Target, the endoribonuclease YbeY from an Actinomycetes bacterium: MSIEVTNSSGRLVPSNEVNSLLTFAMGQLELNPECDLSVGFIDDDYMTELHIKWMDEPGSTDVLSFPMDMPENVGDAVTLGDIMISPDFAAEQAKVAGHSIEHEIYILATHGLLHIIGYDHADPAEERVMFALQEDLVKKWKQSQ

Starting binder: QKLSLNSKLVKRNYKRMYRRAKKLYKREGGEDDEEAEEKYIQRMMEEALNNKELLMKLLAQRY

Structure prediction before any mutation:
Amino acid sequence: MSIEVTNSSGRLVPSNEVNSLLTFAMGQLELNPECDLSVGFIDDDYMTELHIKWMDEPGSTDVLSFPMDMPENVGDAVTLGDIMISPDFAAEQAKVAGHSIEHEIYILATHGLLHIIGYDHADPAEERVMFALQEDLVKKWKQSQ
Amino acid sequence: QKLSLNSKLVKRNYKRMYRRAKKLYKREGGEDDEEAEEKYIQRMMEEALNNKELLMKLLAQRY
Repeated sequence: MSIEVTNSSGRLVPSNEVNSLLTFAMGQLELNPECDLSVGFIDDDYMTELHIKWMDEPGSTDVLSFPMDMPENVGDAVTLGDIMISPDFAAEQAKVAGHSIEHEIYILATHGLLHIIGYDHADPAEERVMFALQEDLVKKWKQSQ
Repeated sequence: QKLSLNSKLVKRNYKRMYRRAKKLYKREGGEDDEEAEEKYIQRMMEEALNNKELLMKLLAQRY
């Protein structure tokens, strides 16, 4: 498998669906399906440790992503990076947003992948592009299920 | 003189790493001086070429 999903969060998570979504998203983004990607579902205590260590910010957060490599040539298989998600944090965000925790997790996983491959949302034009793509990928994936 | 993986990552992610280095400058109590800030940022970008932990700190992203 090119996508490894692990869960040490103590909460049930949609691991198979996340694997399926990110595989679909990689295909839509024209990435080699043999590229490696790691998703870790972690508890809020560990997310807090990572957030402090890597972002110098206190407290937990919903997702952290860590880019590693990018293909130099079409068809190269490389390790793209790691995505860490807190399902506890995602559950609270899903309540505020008015959708399921599963849907929130799909958004966060897709967001992490897009960051890994270089998308950002620092200004309104970048934000519009990235969030539109994020929404489109999740929507199309759900339609293909 | 081949480009390193770190050099490729800095080049590809320049804008986001620049913003992160700028944030670090402010957090460390850097002077409100555009020239000093720019020198700090460029030093951090150059150091990241040979320091994996620093590279990862500048590349890490949240929502």

The target site includes a helical stretch around W54, strand residues V63 to P67, a loop running from M68 to E72, and the region around H111, H115 and D120. Acidic side chains are plentiful among its hydrophobic patches. All structures and binding effects here are computed predictions, not measurements.

Each mutant is built on the baseline, the best design so far, and its substitutions are kept only if it improves on that design. The first baseline is the starting binder, which has no reliably predicted position on the target.

Carrying R20→E and K23→Y in helix 1 and L59→M in helix 3, the binder is predicted to bind worse than the baseline. The mutant removes positive charge, which may be unhelpful against an acidic site, but neither design docks convincingly, so contacts cannot explain the result.

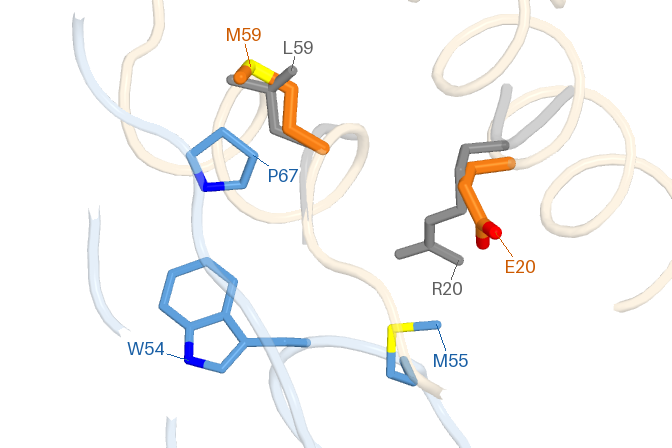
L59→M and R20→E near target W54, M55 and P67, with old side chains gray, new ones orange and target residues blue. Throughout, dashed lines are the polar contacts of just the one model drawn; a bond that most other predictions lack is treated as absent in the text.

With K57→F in helix 3, the mutant outperforms the baseline in predicted binding. A credible complex now appears, with the new phenylalanine against target W54. Replacing a flexible, charged lysine with an aromatic ring plausibly gives the tryptophan a better partner. This mutant becomes the baseline.

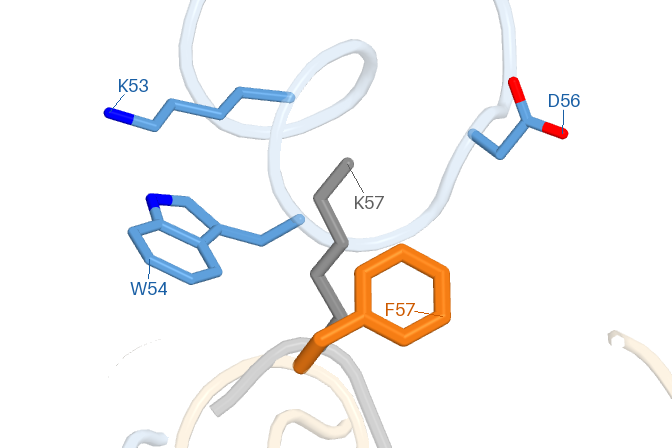
K57→F with target K53, W54 and D56.

The K8→R mutant, set against the baseline, is a much weaker predicted binder. In helix 1, K8 lies against target E72 and hydrogen-bonds to it through the binder backbone. Arginine keeps the charge, yet the complex is no longer modelled reliably. The old contacts do not explain this sensitivity.

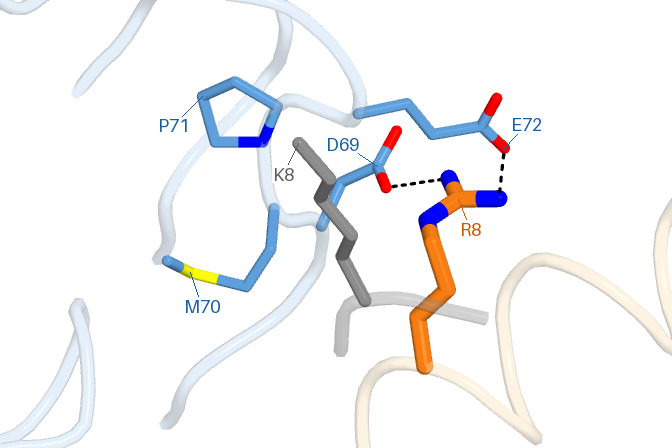
K8→R with target D69, M70, P71 and E72.

Once E53→L, A60→M and Q61→L are introduced, the binder is expected to hold the target far more loosely. In the baseline, helix 3's E53 rests on target W54 and the tail's A60 on target F66. Binder Q61 pairs backbones with target S65, touches H115 and hydrogen-bonds to D120. The greasier mutant has no dependable placement, and no single substitution can be blamed.

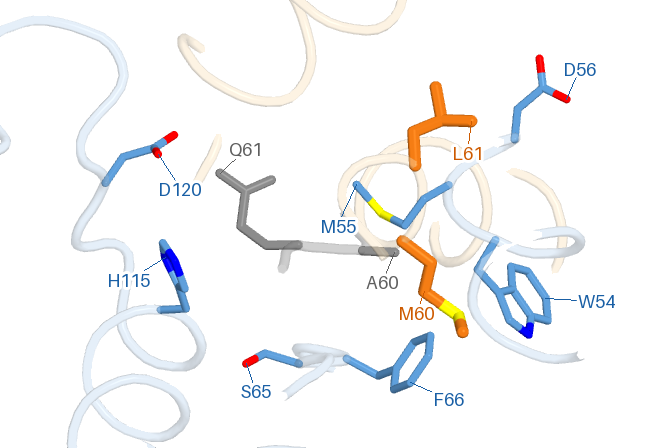
Q61→L and A60→M, overlaid on the earlier design's pose, with target W54, S65, F66, H115 and D120.

For Q61→E, the model expects binding to fall. Contacts with target S65 and H115 survive, but the hydrogen bond to target D120 gives way to a likely repulsion between carboxylates. Binder R16 also loses its salt bridge to D120, and binder R62 its hydrogen bond to target H51, while binder R19 gains contact with target A122.

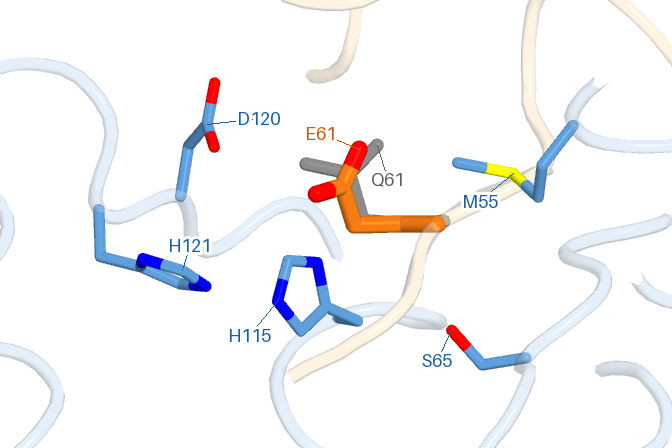
Q61→E with target S65, H115 and D120.

Carrying R19→H, the binder is predicted to bind far worse than the baseline. R19 reaches from helix 1 to form a salt bridge with target D120. Histidine is shorter and mostly neutral, probably a poor substitute in that ion pair, and the docking becomes uncertain.

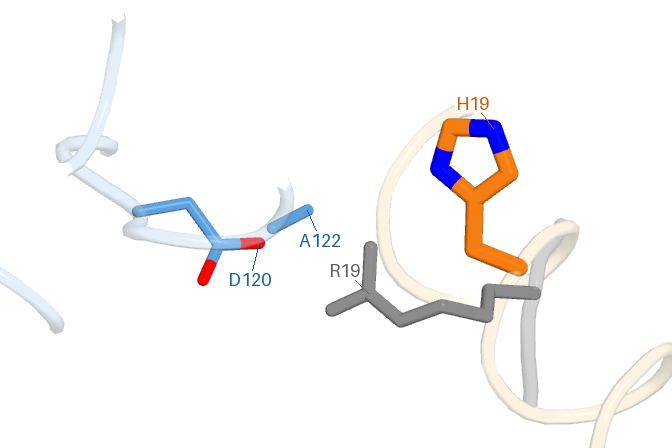
R19→H with target D120 and A122.

With M56→H, the mutant underperforms the baseline in predicted binding. M56 in helix 3 sits against target W54, whereas the mutant has no trustworthy pose. A polar ring may suit this hydrophobic contact less well than an aliphatic side chain.

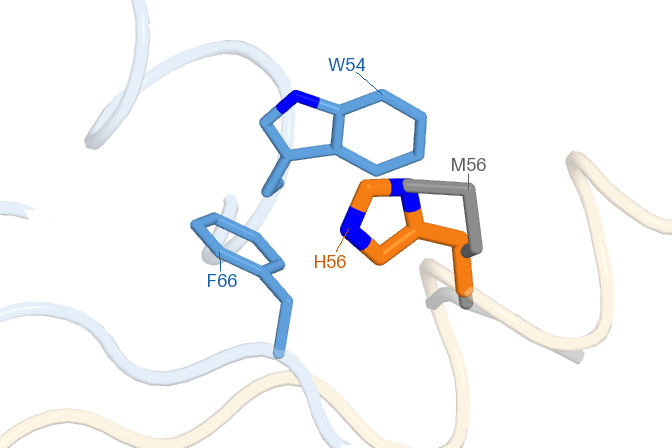
M56→H with target W54 and F66.

The R19→N mutant, set against the baseline, is a much weaker predicted binder. Short, neutral asparagine cannot make the salt bridge to target D120, and again no clear complex emerges. Together with the histidine result, this suggests that position 19 needs reach and positive charge.

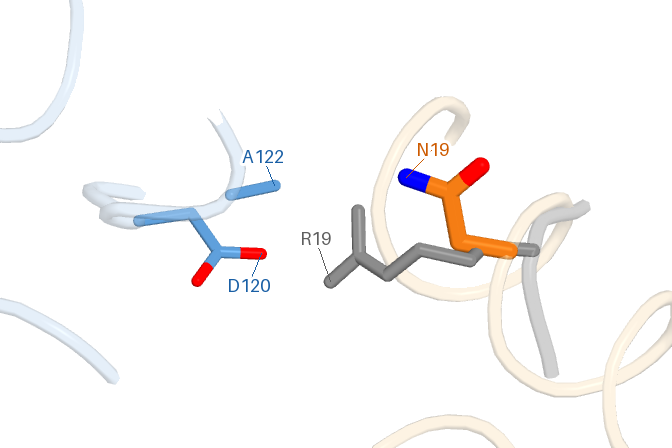
R19→N with target D120 and A122.

Once N13→D is introduced in helix 1, the binder is expected to hold the target far more loosely. N13 only grazes target H115 and G118, yet its acidic counterpart leaves the binder without a reliable placement. The added negative charge may be unwelcome at this acidic site.

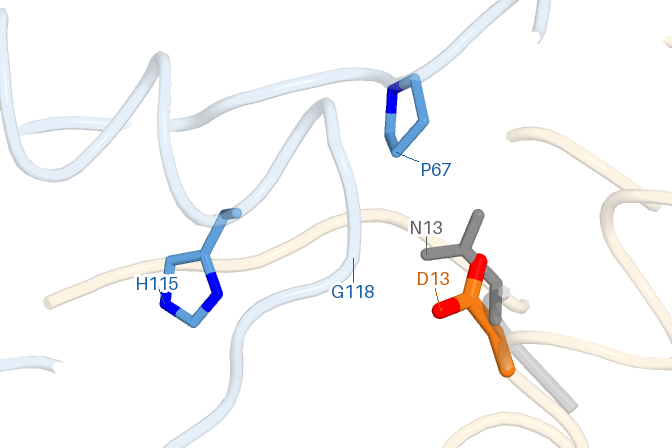
N13→D with target P67, H115 and G118.

For S7→E, the model expects binding to fall sharply. S7, in the loop before helix 1, just brushes target E72, and the mutant does not dock convincingly. Repulsion between the glutamates is a plausible cause.

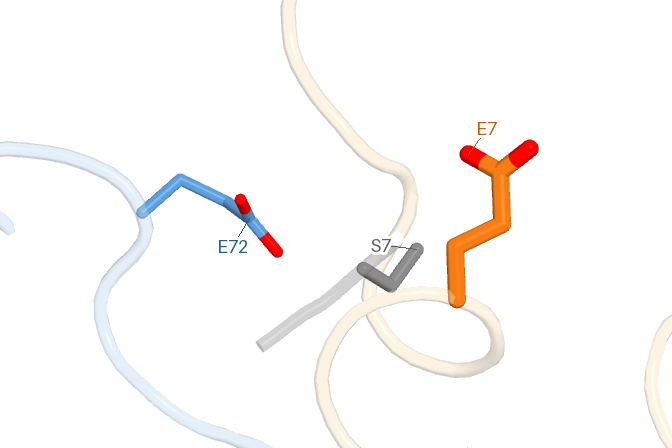
S7→E, overlaid on the earlier design's pose, with target E72.

Carrying K8→P and Q61→T, the binder is predicted to bind far better than the baseline. P8 still rests on target E72, without the backbone hydrogen bond. T61 keeps the backbone pairing with target S65 and the contact with H115, but gives up the bond to D120. These contacts do not explain the gain. Proline may steady the start of helix 1, and β-branched threonine may favor an extended tail, though neither is tested alone. This mutant becomes the baseline.

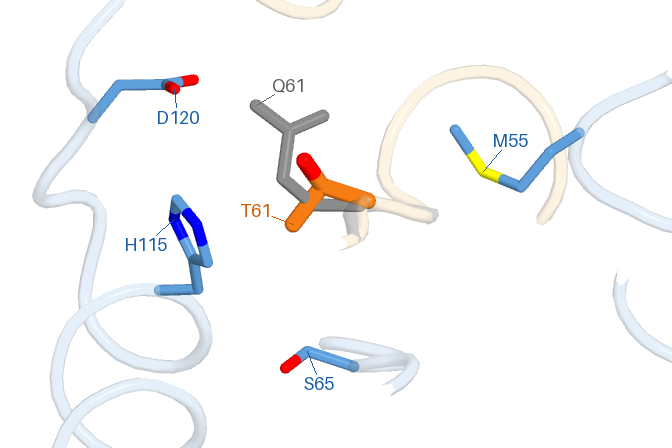
Q61→T with target M55, S65, H115 and D120.

With M56→V, R62→A and Y63→R, the mutant outperforms the baseline in predicted binding. V56 touches target W54 and F66, as methionine does in the baseline. A62 loses arginine's hydrogen bond to target H51 but retains a backbone bond to target H115. At the binder's C-terminus, R63 keeps tyrosine's contacts with target V63, L108 and H111, and trades those with F131 and Q134 for salt bridges to target D62 and E104. Arginine seems well suited to this partly nonpolar, partly acidic spot, although its contribution is not isolated. This mutant becomes the baseline.

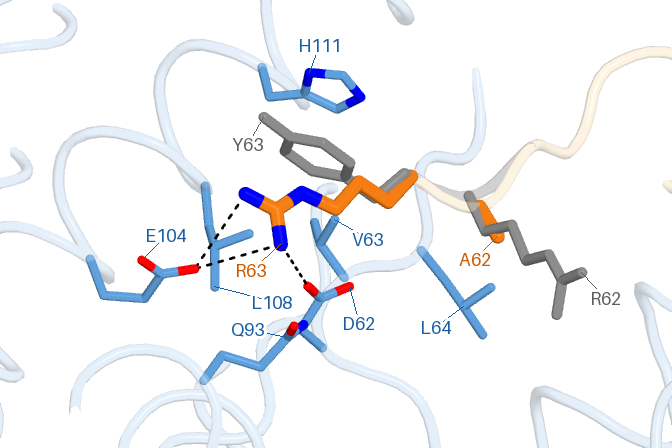
Y63→R and R62→A with target D62, V63, E104, L108 and H111.

The mutant combining R20→L and T61→V, set against the baseline, is a much weaker predicted binder. R20 hydrogen-bonds to the target backbone at W54 and lies against M55, while leucine makes no lasting contact. V61 keeps threonine's contacts. Binder R63 gains backbone bonds, but binder R16 and A62 lose hydrogen bonds to target H115, and binder K23 loses its bond to target M55. Losing the arginine is a likely factor, though valine may contribute.

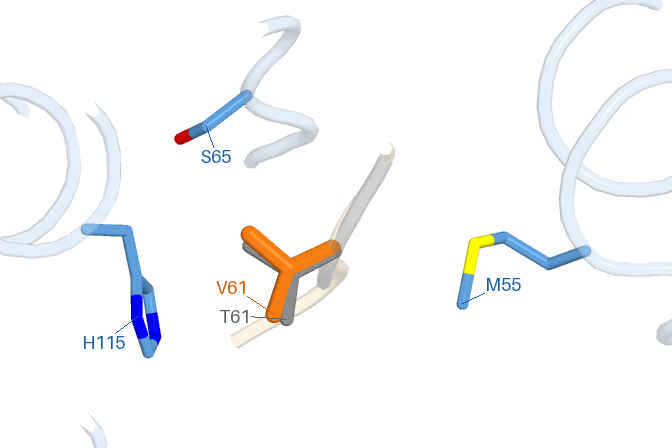
T61→V with target M55, S65 and H115.

Once R16→I, F57→M and T61→V are introduced, the binder is expected to hold the target more loosely. R16 hydrogen-bonds to target H115 and Y119 and forms a salt bridge with D120, whereas isoleucine only leans on G118 and D120. M57 and V61 keep their predecessors' partners, but binder K23 and A62 again lose hydrogen bonds. New salt bridges from binder R19 to target D123 and E126 apparently do not compensate.

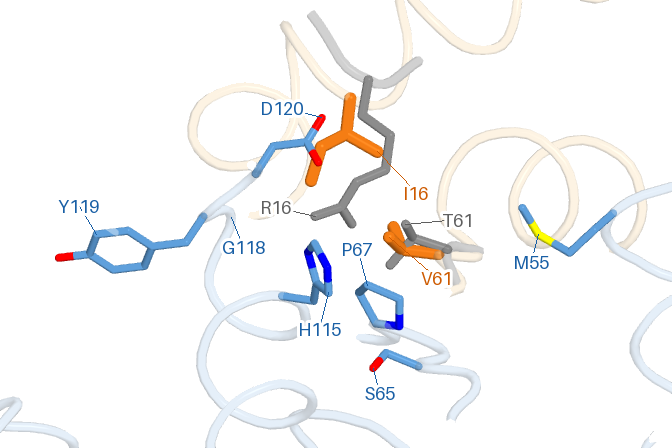
R16→I and T61→V with target S65, H115, G118, Y119 and D120.

For T61→K, the model expects binding to fall. Lysine keeps the contacts with target S65 and H115 and adds a salt bridge to D120. However, the tail's bonding changes: binder A62 loses its backbone bond to target H115, while binder R63 gains bonds to target V63 and H121. Since both lysine and glutamate fall short at position 61, fit may matter more here than charge.

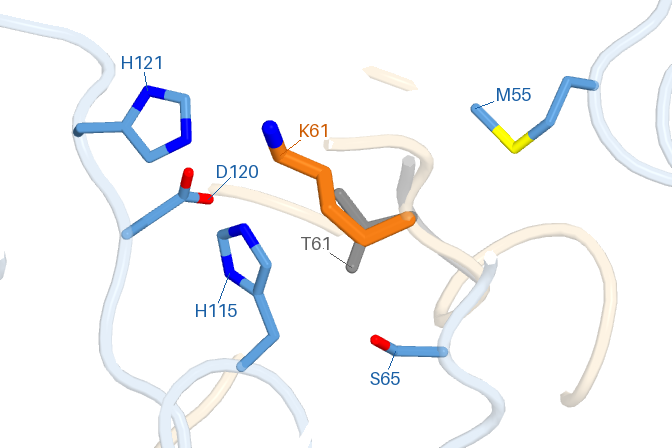
T61→K with target S65, H115, D120 and H121.

Carrying L9→A, the binder is predicted to bind far worse than the baseline. L9 in helix 1 spans target M68, D69 and M70, while alanine reaches only M70. The lost hydrophobic coverage probably outweighs small contact gains at binder R12 and R63.

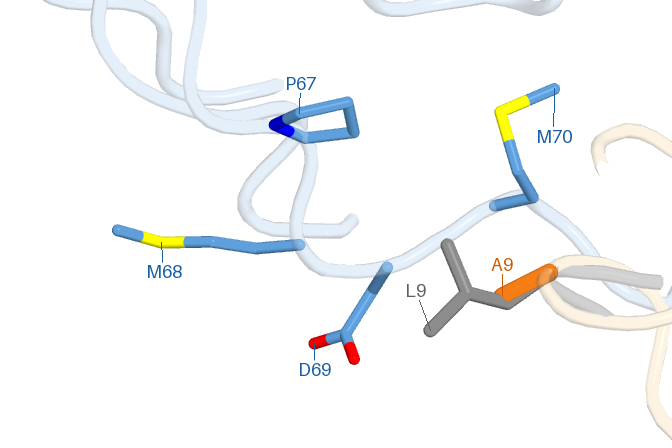
L9→A with target P67, M68, D69 and M70.

With P8→N, R16→L and R27→H, all in helix 1, the mutant greatly underperforms the baseline in predicted binding. N8 adds hydrogen bonds to target P71 and E72. L16, however, gives up arginine's polar network and only skims target D120, and H27 loses the salt bridge to target D56. The missing arginines are plausible causes, but their effects cannot be separated from the loss of proline.

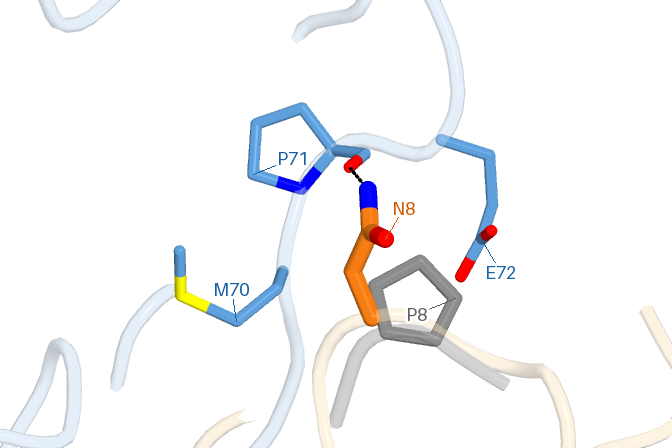
P8→N with target M70, P71 and E72.

The best design overall carries K8→P, M56→V, K57→F, Q61→T, R62→A and Y63→R. It has a confidently modelled interface and is predicted to bind far better than the starting binder.

Its sequence: QKLSLNSPLVKRNYKRMYRRAKKLYKREGGEDDEEAEEKYIQRMMEEALNNKELLVFLLATAR

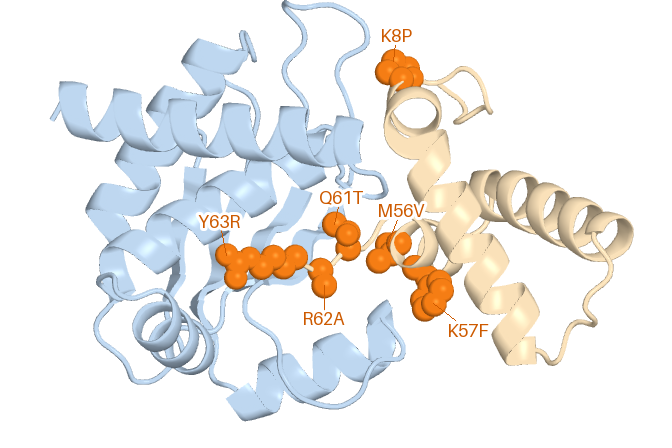
The final complex, with the target pale blue, the binder pale orange and side chains that differ from the start as orange spheres.

Against this target, the predictions favor long, basic side chains along helix 1. Binder R16 and R19 meet target D120, K15 meets D123 and E126, and K23 and R27 meet E57 and D56, while binder R20 bonds to the target backbone at W54. Of these, R19 has the most direct support. Hydrophobic anchors complete the face: a side chain as large as leucine at binder position 9 for the target's M68–M70 loop, and phenylalanine at 57 beside a nonpolar residue at 56 for target W54.

The best-predicted design also has proline at 8 and a tail in which compact T61 pairs backbones with target S65 and R63 reaches target D62 and E104, although these choices arrive in combination with others. The predictions disfavor acids at binder positions 7, 13 and 61, lysine at 61, arginine at 8, histidine at 56, shrinking L9, and replacing the interface arginines of helix 1 with shorter, neutral residues.